# A nanobody against a ferredoxin subunit, edit by edit

A tryptophan on a β-strand is the landmark of this binding site, sharing the surface with a helix and a proline-bearing loop. It belongs to our target, the ferredoxin subunit of a nitrite reductase or ring-hydroxylating dioxygenase from Imperialibacter. All structures and binding effects here are computed by a model, not measured.

Target sequence: MQWYKVFSSEQAMQNSLTMNKPVKLTAGGKTLCLVMTPKGVFAFHDACPHMRFPLHQGRVNPFGEIVCALHTYRFNMETGEEAEQRGGDLDCCPLEWREDGLYVGVA

Starting nanobody: QLQLVESGGGLVQAGGSMRLSCAASGFNFGHPMGWHRQAPGKQRELVAKIFLDFTSYDDSVKGRFTISRDNTKNTVYLQMNSLKVEDTAVYYCAAMRSLSRDEWDYWGQGTQVTVSS

Backbone model:
Amino acid sequence: MQWYKVFSSEQAMQNSLTMNKPVKLTAGGKTLCLVMTPKGVFAFHDACPHMRFPLHQGRVNPFGEIVCALHTYRFNMETGEEAEQRGGDLDCCPLEWREDGLYVGVA
Amino acid sequence: QLQLVESGGGLVQAGGSMRLSCAASGFNFGHPMGWHRQAPGKQRELVAKIFLDFTSYDDSVKGRFTISRDNTKNTVYLQMNSLKVEDTAVYYCAAMRSLSRDEWDYWGQGTQVTVSS
Repeated sequence: MQWYKVFSSEQAMQNSLTMNKPVKLTAGGKTLCLVMTPKGVFAFHDACPHMRFPLHQGRVNPFGEIVCALHTYRFNMETGEEAEQRGGDLDCCPLEWREDGLYVGVA
Repeated sequence: QLQLVESGGGLVQAGGSMRLSCAASGFNFGHPMGWHRQAPGKQRELVAKIFLDFTSYDDSVKGRFTISRDNTKNTVYLQMNSLKVEDTAVYYCAAMRSLSRDEWDYWGQGTQVTVSS
């Protein structure tokens, strides 16, 4: 697993992200989706497990799930689990603060 | 390394108020933070959590306790009003390293709060 700095501070993160609005992020040559929510900040590979539609084009529902725009599959962003257990789960990436910023881990 | 030091605990009569402070030192304040308490013979429990400007509370303290933070002072507060004898506990400040996992990684030493009838 390789670690990449994505923000230098809390202020940089808050200036770059909008609450509950997924964004695309490139780290280590991989395309990720990044979502800041009231419960935490989540990162996962951007391709939806169902049909590989870009998850950053989806939305966050009132339950805090990422919803794919193509077929409305819903995923828990902490565990990666699809709500009805019908198929593949999100490929979640860990996010953690280190002394010089926020880092994402990419396998 | 993030370090957490609580202050403000002590003895208070039921119905009274008290404010706890948690001085944080280290880099960057993006960590989710919270107050936990542990009464004698009981498990430690989360009382209040703050992440950015979002707060949440255990049902037993809603409407009585308020968590807040002051980034200019690197301090998190717990304002406790309408205190009850059952609020007696050691109160701990805690923080998470991870933004995506609900795990408390850093802990203060604790401050005793005793509510007398």

Residues are numbered sequentially along each chain, not by an antibody scheme. Each round edits the parent sequence, meaning the best design so far, and is compared with it.

## The binding loops on the target's strands

Round 1 makes Gly30→Thr in CDR1 and Leu99→Ile in CDR3, and predicted binding is sharply reduced. In the parent sequence, the Gly30 backbone hydrogen-bonds to target Glu10 and Trp97, while Leu99 nestles among target Val41, Trp97 and Leu102 and pairs its backbone with Val41 and Leu95. The variant has no reliable pose. Both new side chains branch near the backbone, so either might disturb those bonds.

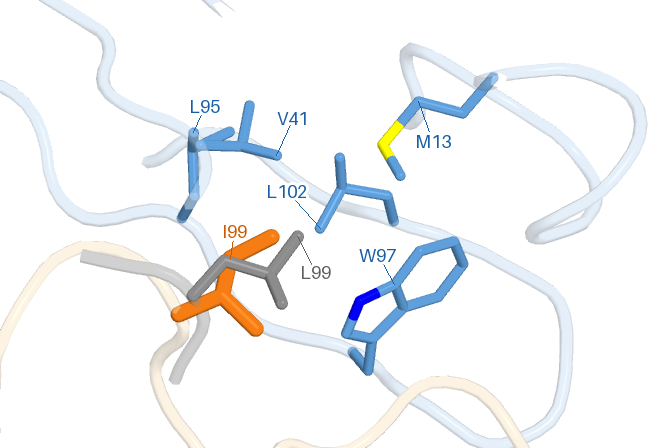
Leu99→Ile near target Val41, Leu95, Trp97 and Leu102, with the old side chain gray, the new one orange and the target blue. Here and below, any dashes link polar atoms that lie close in one sampled model; the text counts only contacts that most of the models share.

Round 2 pairs Phe51→Ile in CDR2 with Ser98→Val in CDR3, for a large predicted loss. Phe51 lies across the target's Pro38, Lys39 and Gly40, and Ser98 hydrogen-bonds to the backbone of target Leu95. A flat ring and a hydroxyl go together, and no convincing complex emerges.

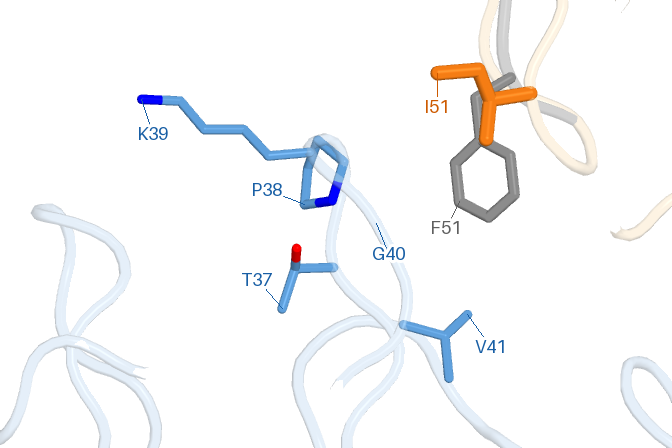
Phe51→Ile beside target Pro38, Lys39 and Gly40.

In round 3, Arg97→Tyr with Ser100→Asp is predicted to weaken binding greatly. Binder Arg97 rests against target Glu96 and pairs backbones with target Trp97, while Ser100 touches target Phe42. The new pose is uncertain, but a more negative CDR3 may sit poorly beside an acidic strand.

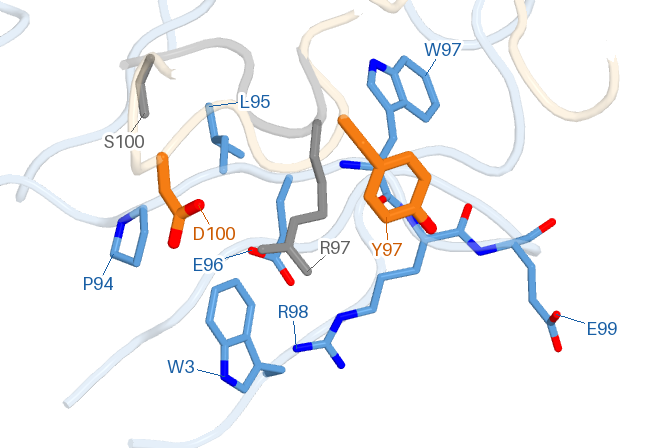
Ser100→Asp and Arg97→Tyr, overlaid on the earlier pose, along target Pro94 to Glu99.

Round 4 tries Gly30→Asp alone, which is expected to reduce affinity severely. The model cannot place this variant with confidence. Where glycine's backbone reaches target Glu10 and Trp97, aspartate probably adds both crowding and charge repulsion.

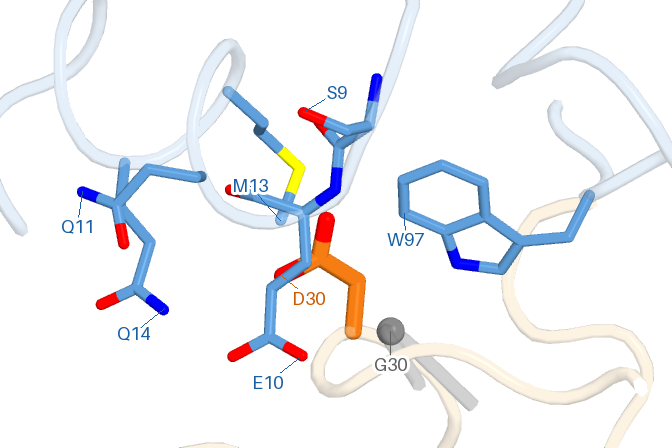
Gly30→Asp, overlaid on the earlier pose, near target Glu10 and Trp97.

Round 5, binder Arg97→Trp, brings a large predicted loss. No dependable pose remains to inspect, but a rigid, bulky ring seems a poor substitute for a flexible, positive side chain against target Glu96.

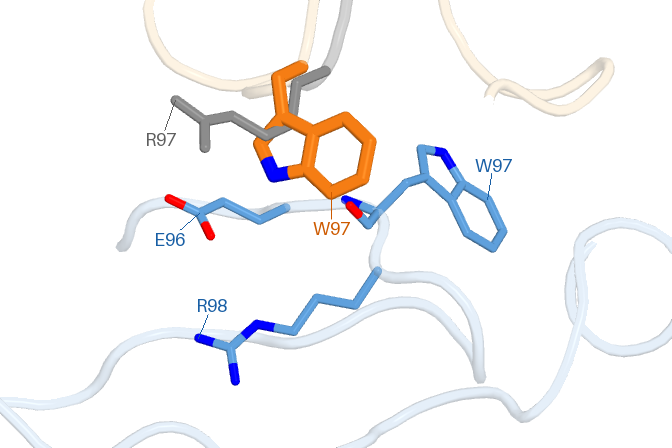
Binder Arg97→Trp beside target Glu96, Trp97 and Arg98.

## CDR2 and the target's proline loop

Round 6 combines Phe51→Glu and Leu52→Lys, and predicted binding falls steeply. Phe51 covers the target's Pro38 loop, and Leu52 fits against target Glu10, Gln14 and Met36. The variant finds no clear placement, perhaps because burying charges is costly where nonpolar side chains sat.

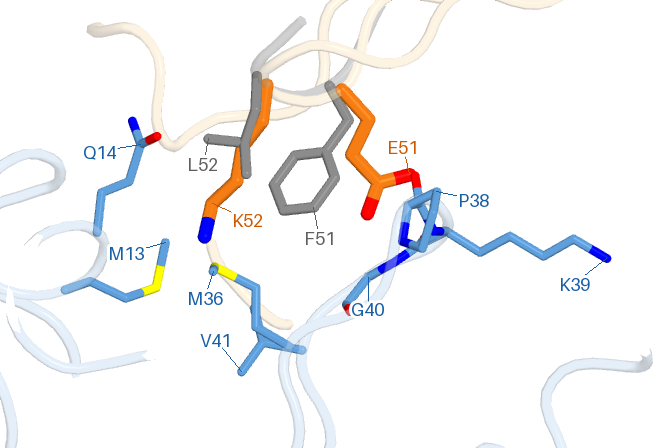
Leu52→Lys and Phe51→Glu, overlaid on the earlier pose, near target Gln14, Met36 and Pro38.

In round 7, Phe54→Thr with Ser100→Pro is expected to reduce affinity greatly. Threonine lacks the ring that meets target Met19 and Pro38, and proline constrains CDR3 beside target Phe42. Either could explain why the complex becomes uncertain.

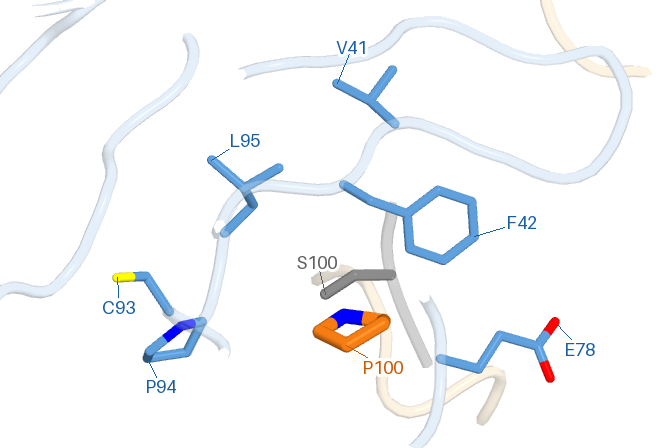
Ser100→Pro near target Val41, Phe42 and Leu95.

## CDR1 and the rim of the site

Round 8 makes Phe27→Glu in CDR1 and Met96→Gln in CDR3, and predicted binding is improved. Phe27 leans on target Glu99, whereas Glu27 only grazes it. Binder position 96 has no stable target contact before or after, and Gly30 loses its bond to target Glu10. These contacts do not explain the gain. Both edits enter the parent sequence.

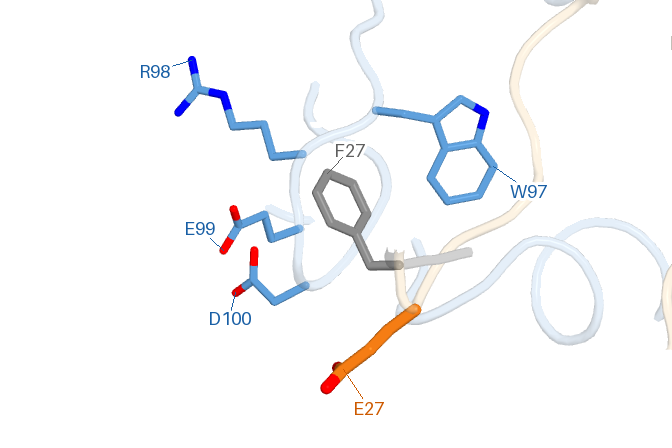
Phe27→Glu near target Arg98, Glu99 and Asp100.

Round 9, Arg101→Pro in CDR3, is predicted to weaken binding severely. Arg101 has no lasting contact with the target, yet the variant cannot be placed reliably. Proline may distort the loop that presents its neighbors.

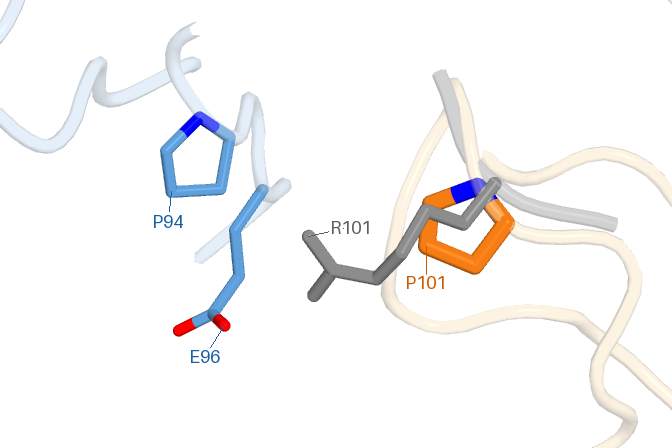
Arg101→Pro near target Pro94 and Glu96.

Round 10 tries Phe29→His in CDR1, which is expected to enhance affinity. Phe29 merely brushes target Glu10, but His29 settles against target Trp97 and Glu99 and hydrogen-bonds to the backbone of Arg98 and Glu99. A polar ring plausibly suits this stretch because it can both pack and bond. Although Leu52 loses contact with target Met36, the edit is carried forward.

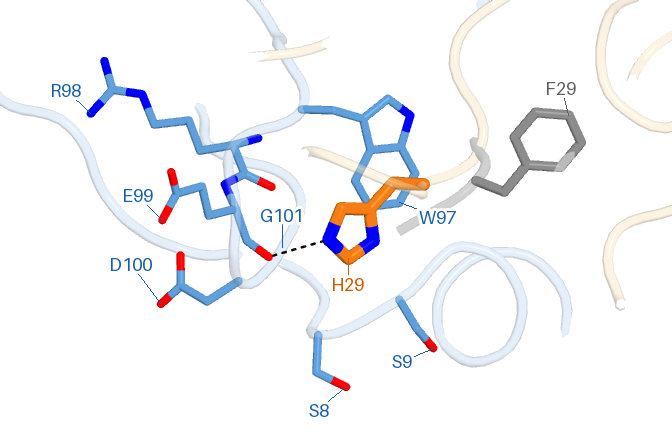
Phe29→His beside target Trp97, Arg98 and Glu99.

Round 11 pairs His29→Phe with Phe54→Glu, giving a large predicted loss. The histidine's contacts vanish, and Glu54 keeps target Pro38 but loses Met19. Among other shifts, Ser98 gives up its bond to target Leu95. Either edit could contribute.

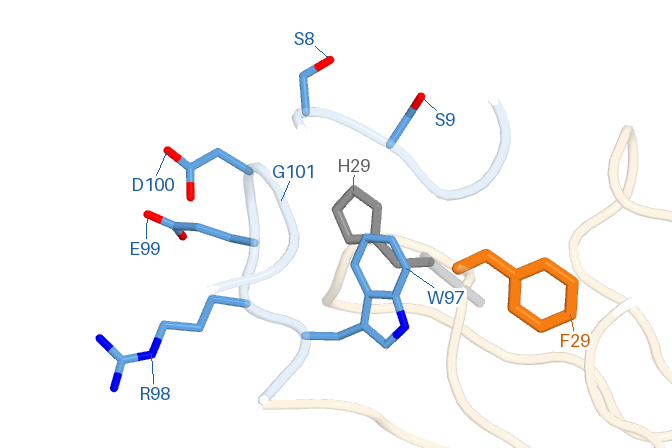
His29→Phe beside target Trp97, Arg98 and Glu99.

## CDR1 and CDR2 around the target's helix

With Gly30→Leu and Leu52→Thr in round 12, predicted binding is greatly reduced. Leucine adds bulk where Gly30 bonds to target Trp97, and threonine offers less nonpolar surface to target Glu10 and Gln14. There is no trustworthy pose to show what happens.

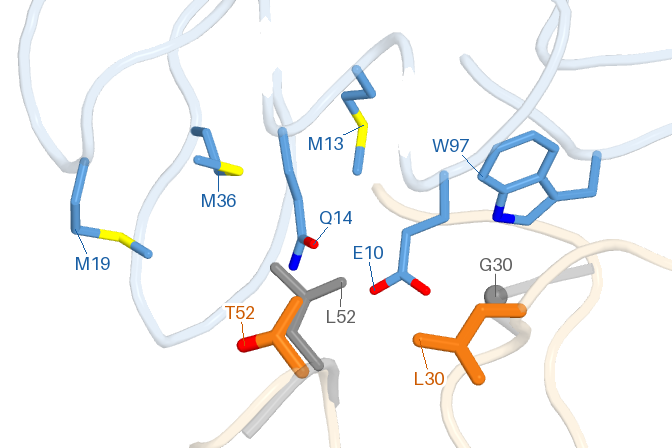
Leu52→Thr and Gly30→Leu near target Glu10, Gln14, Met36 and Trp97.

Round 13, Leu52→Asp, produces a large predicted loss. Leucine's packing against target Glu10 and Gln14 gives way to glancing contact with Gln14 and Met36, and His29 loses its bond to target Arg98. A short acid probably fills the space poorly and may repel Glu10.

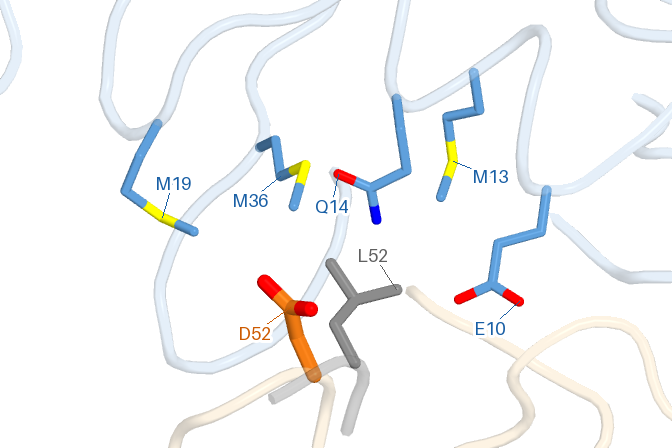
Leu52→Asp among target Glu10, Gln14 and Met36.

In round 14, Gly30→Gln plus Phe51→Asn is predicted to weaken binding drastically. One edit adds a side chain near target Trp97, and the other takes the ring off the target's Pro38 loop. The model settles on no clear arrangement.

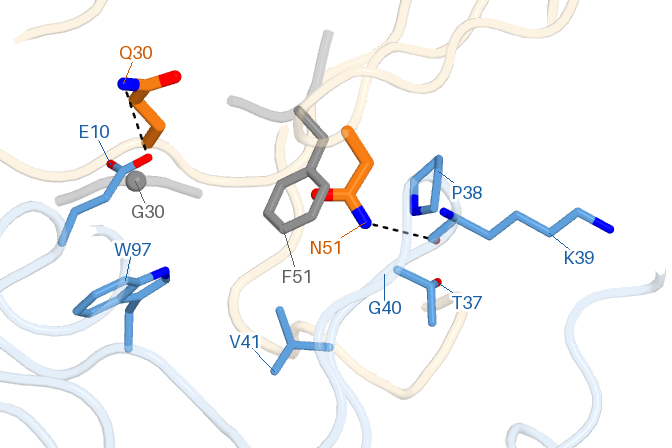
Phe51→Asn and Gly30→Gln near target Glu10, Pro38, Lys39 and Trp97.

Round 15 makes His29→Phe and His31→Arg, and predicted binding is reduced. Both positions still touch target Trp97, and Phe29 bonds to it through its own backbone. The bonds to target Arg98 and Glu99 disappear, as does Leu52's contact with target Gln14. This fits a preference for His29, though Arg31 may share the cost.

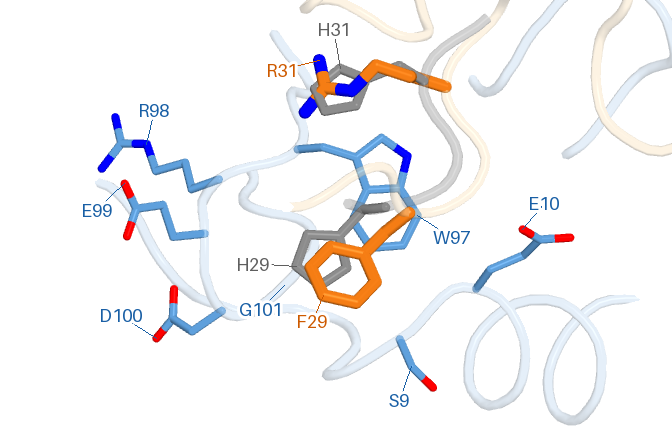
His29→Phe and His31→Arg around target Trp97, Arg98 and Glu99.

Round 16 combines His31→Gly with Phe54→Glu and is expected to reduce affinity sharply. It removes one ring from target Trp97 and another from target Met19 and Pro38, leaving the pose unresolved.

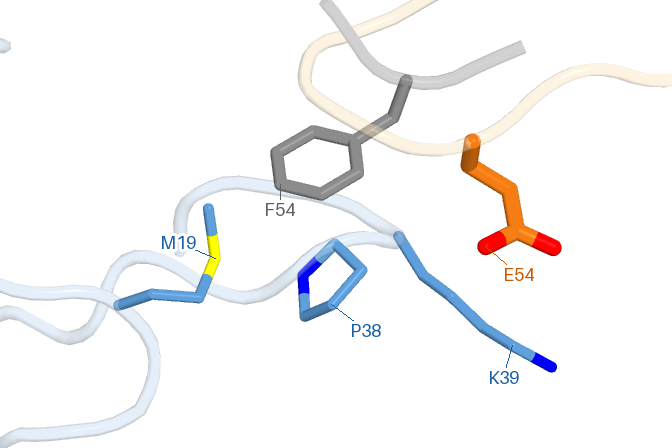
Phe54→Glu near target Met19, Pro38 and Lys39.

Round 17 tests Phe54→Gly alone, and the predicted loss is large. Glycine holds neither target Met19 nor Pro38, and Leu52's renewed contact with target Met36 does not compensate. The ring's hydrophobic packing appears to matter.

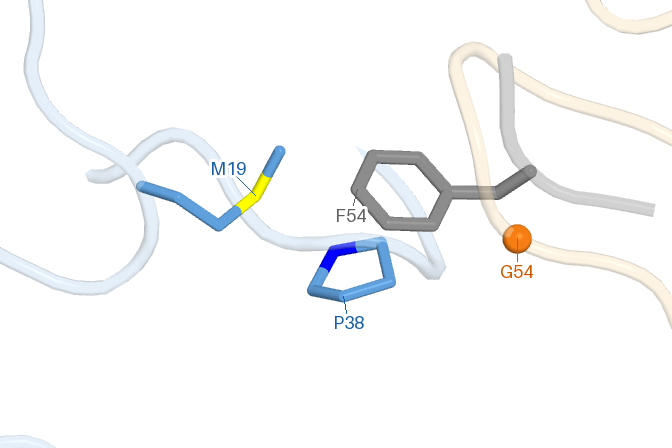
Phe54→Gly beside target Met19 and Pro38.

## The periphery and the CDR3 tip

Round 18 makes Glu27→Phe and, in CDR2, Ser56→Gln, for a predicted gain. Glu27 by now rests on target Glu99, but the restored Phe27 has no persistent target contact, nor does either residue at position 56. His29's bond to target Arg98 and framework Arg69's salt bridge to target Glu10 are lost, so the contacts leave the gain unexplained. Both edits join the parent sequence.

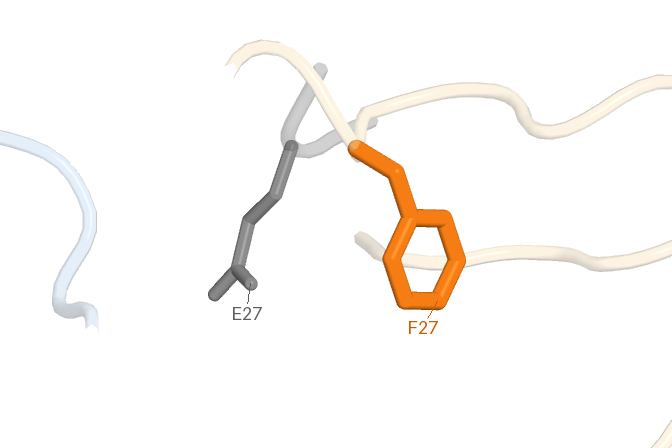
Glu27→Phe, with the old binder overlaid on the new pose and no target residue close enough to draw.

In round 19, Ser100→Gly is predicted to weaken binding greatly. Ser100 touches target Phe42 and bonds to the backbone of target Leu95. Glycine instead pairs with the backbone of target Val41, while binder Leu99 loses its bond to Val41 and Ser98 its bond to Leu95. Added flexibility may let the loop slip.

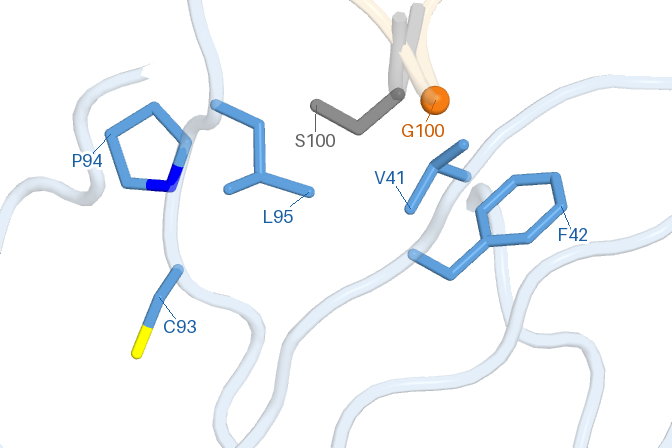
Ser100→Gly near target Val41, Phe42 and Leu95.

## What this target wants

The best design comes from round 18, with predicted binding much improved over the start. It carries Phe29→His, Ser56→Gln and Met96→Gln, and position 27 is phenylalanine again.

Final nanobody: QLQLVESGGGLVQAGGSMRLSCAASGFNHGHPMGWHRQAPGKQRELVAKIFLDFTQYDDSVKGRFTISRDNTKNTVYLQMNSLKVEDTAVYYCAAQRSLSRDEWDYWGQGTQVTVSS

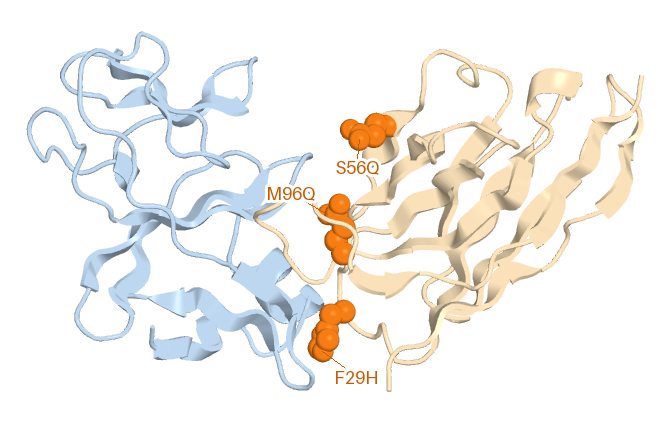
The final complex, with the target pale blue, the binder pale orange and side chains that differ from the start as orange spheres.

The predictions favor a CDR3 that hydrogen-bonds along the target's strands. It has Arg97 forming a salt bridge with target Glu96, hydrophobic Leu99 against target Val41, Trp97 and Leu102, and small hydroxyl side chains at 98 and 100 reaching target Leu95. In CDR2, they favor nonpolar cover, with Phe51 and Phe54 around target Pro38 and Leu52 against the helix.

Beside target Trp97, the preferred CDR1 has glycine at 30 and histidines at 29 and 31, although His29's contacts are not steady in the final model. Positions 31, 51, 98 and 99 change only in paired edits, so their individual needs are less certain. The same goes for the two new glutamines, which have no stable target contact.

The predictions argue against acids at binder positions 30 and 52, tryptophan at 97, stripping the CDR2 rings, glycine at 100 and proline at the CDR3 tip.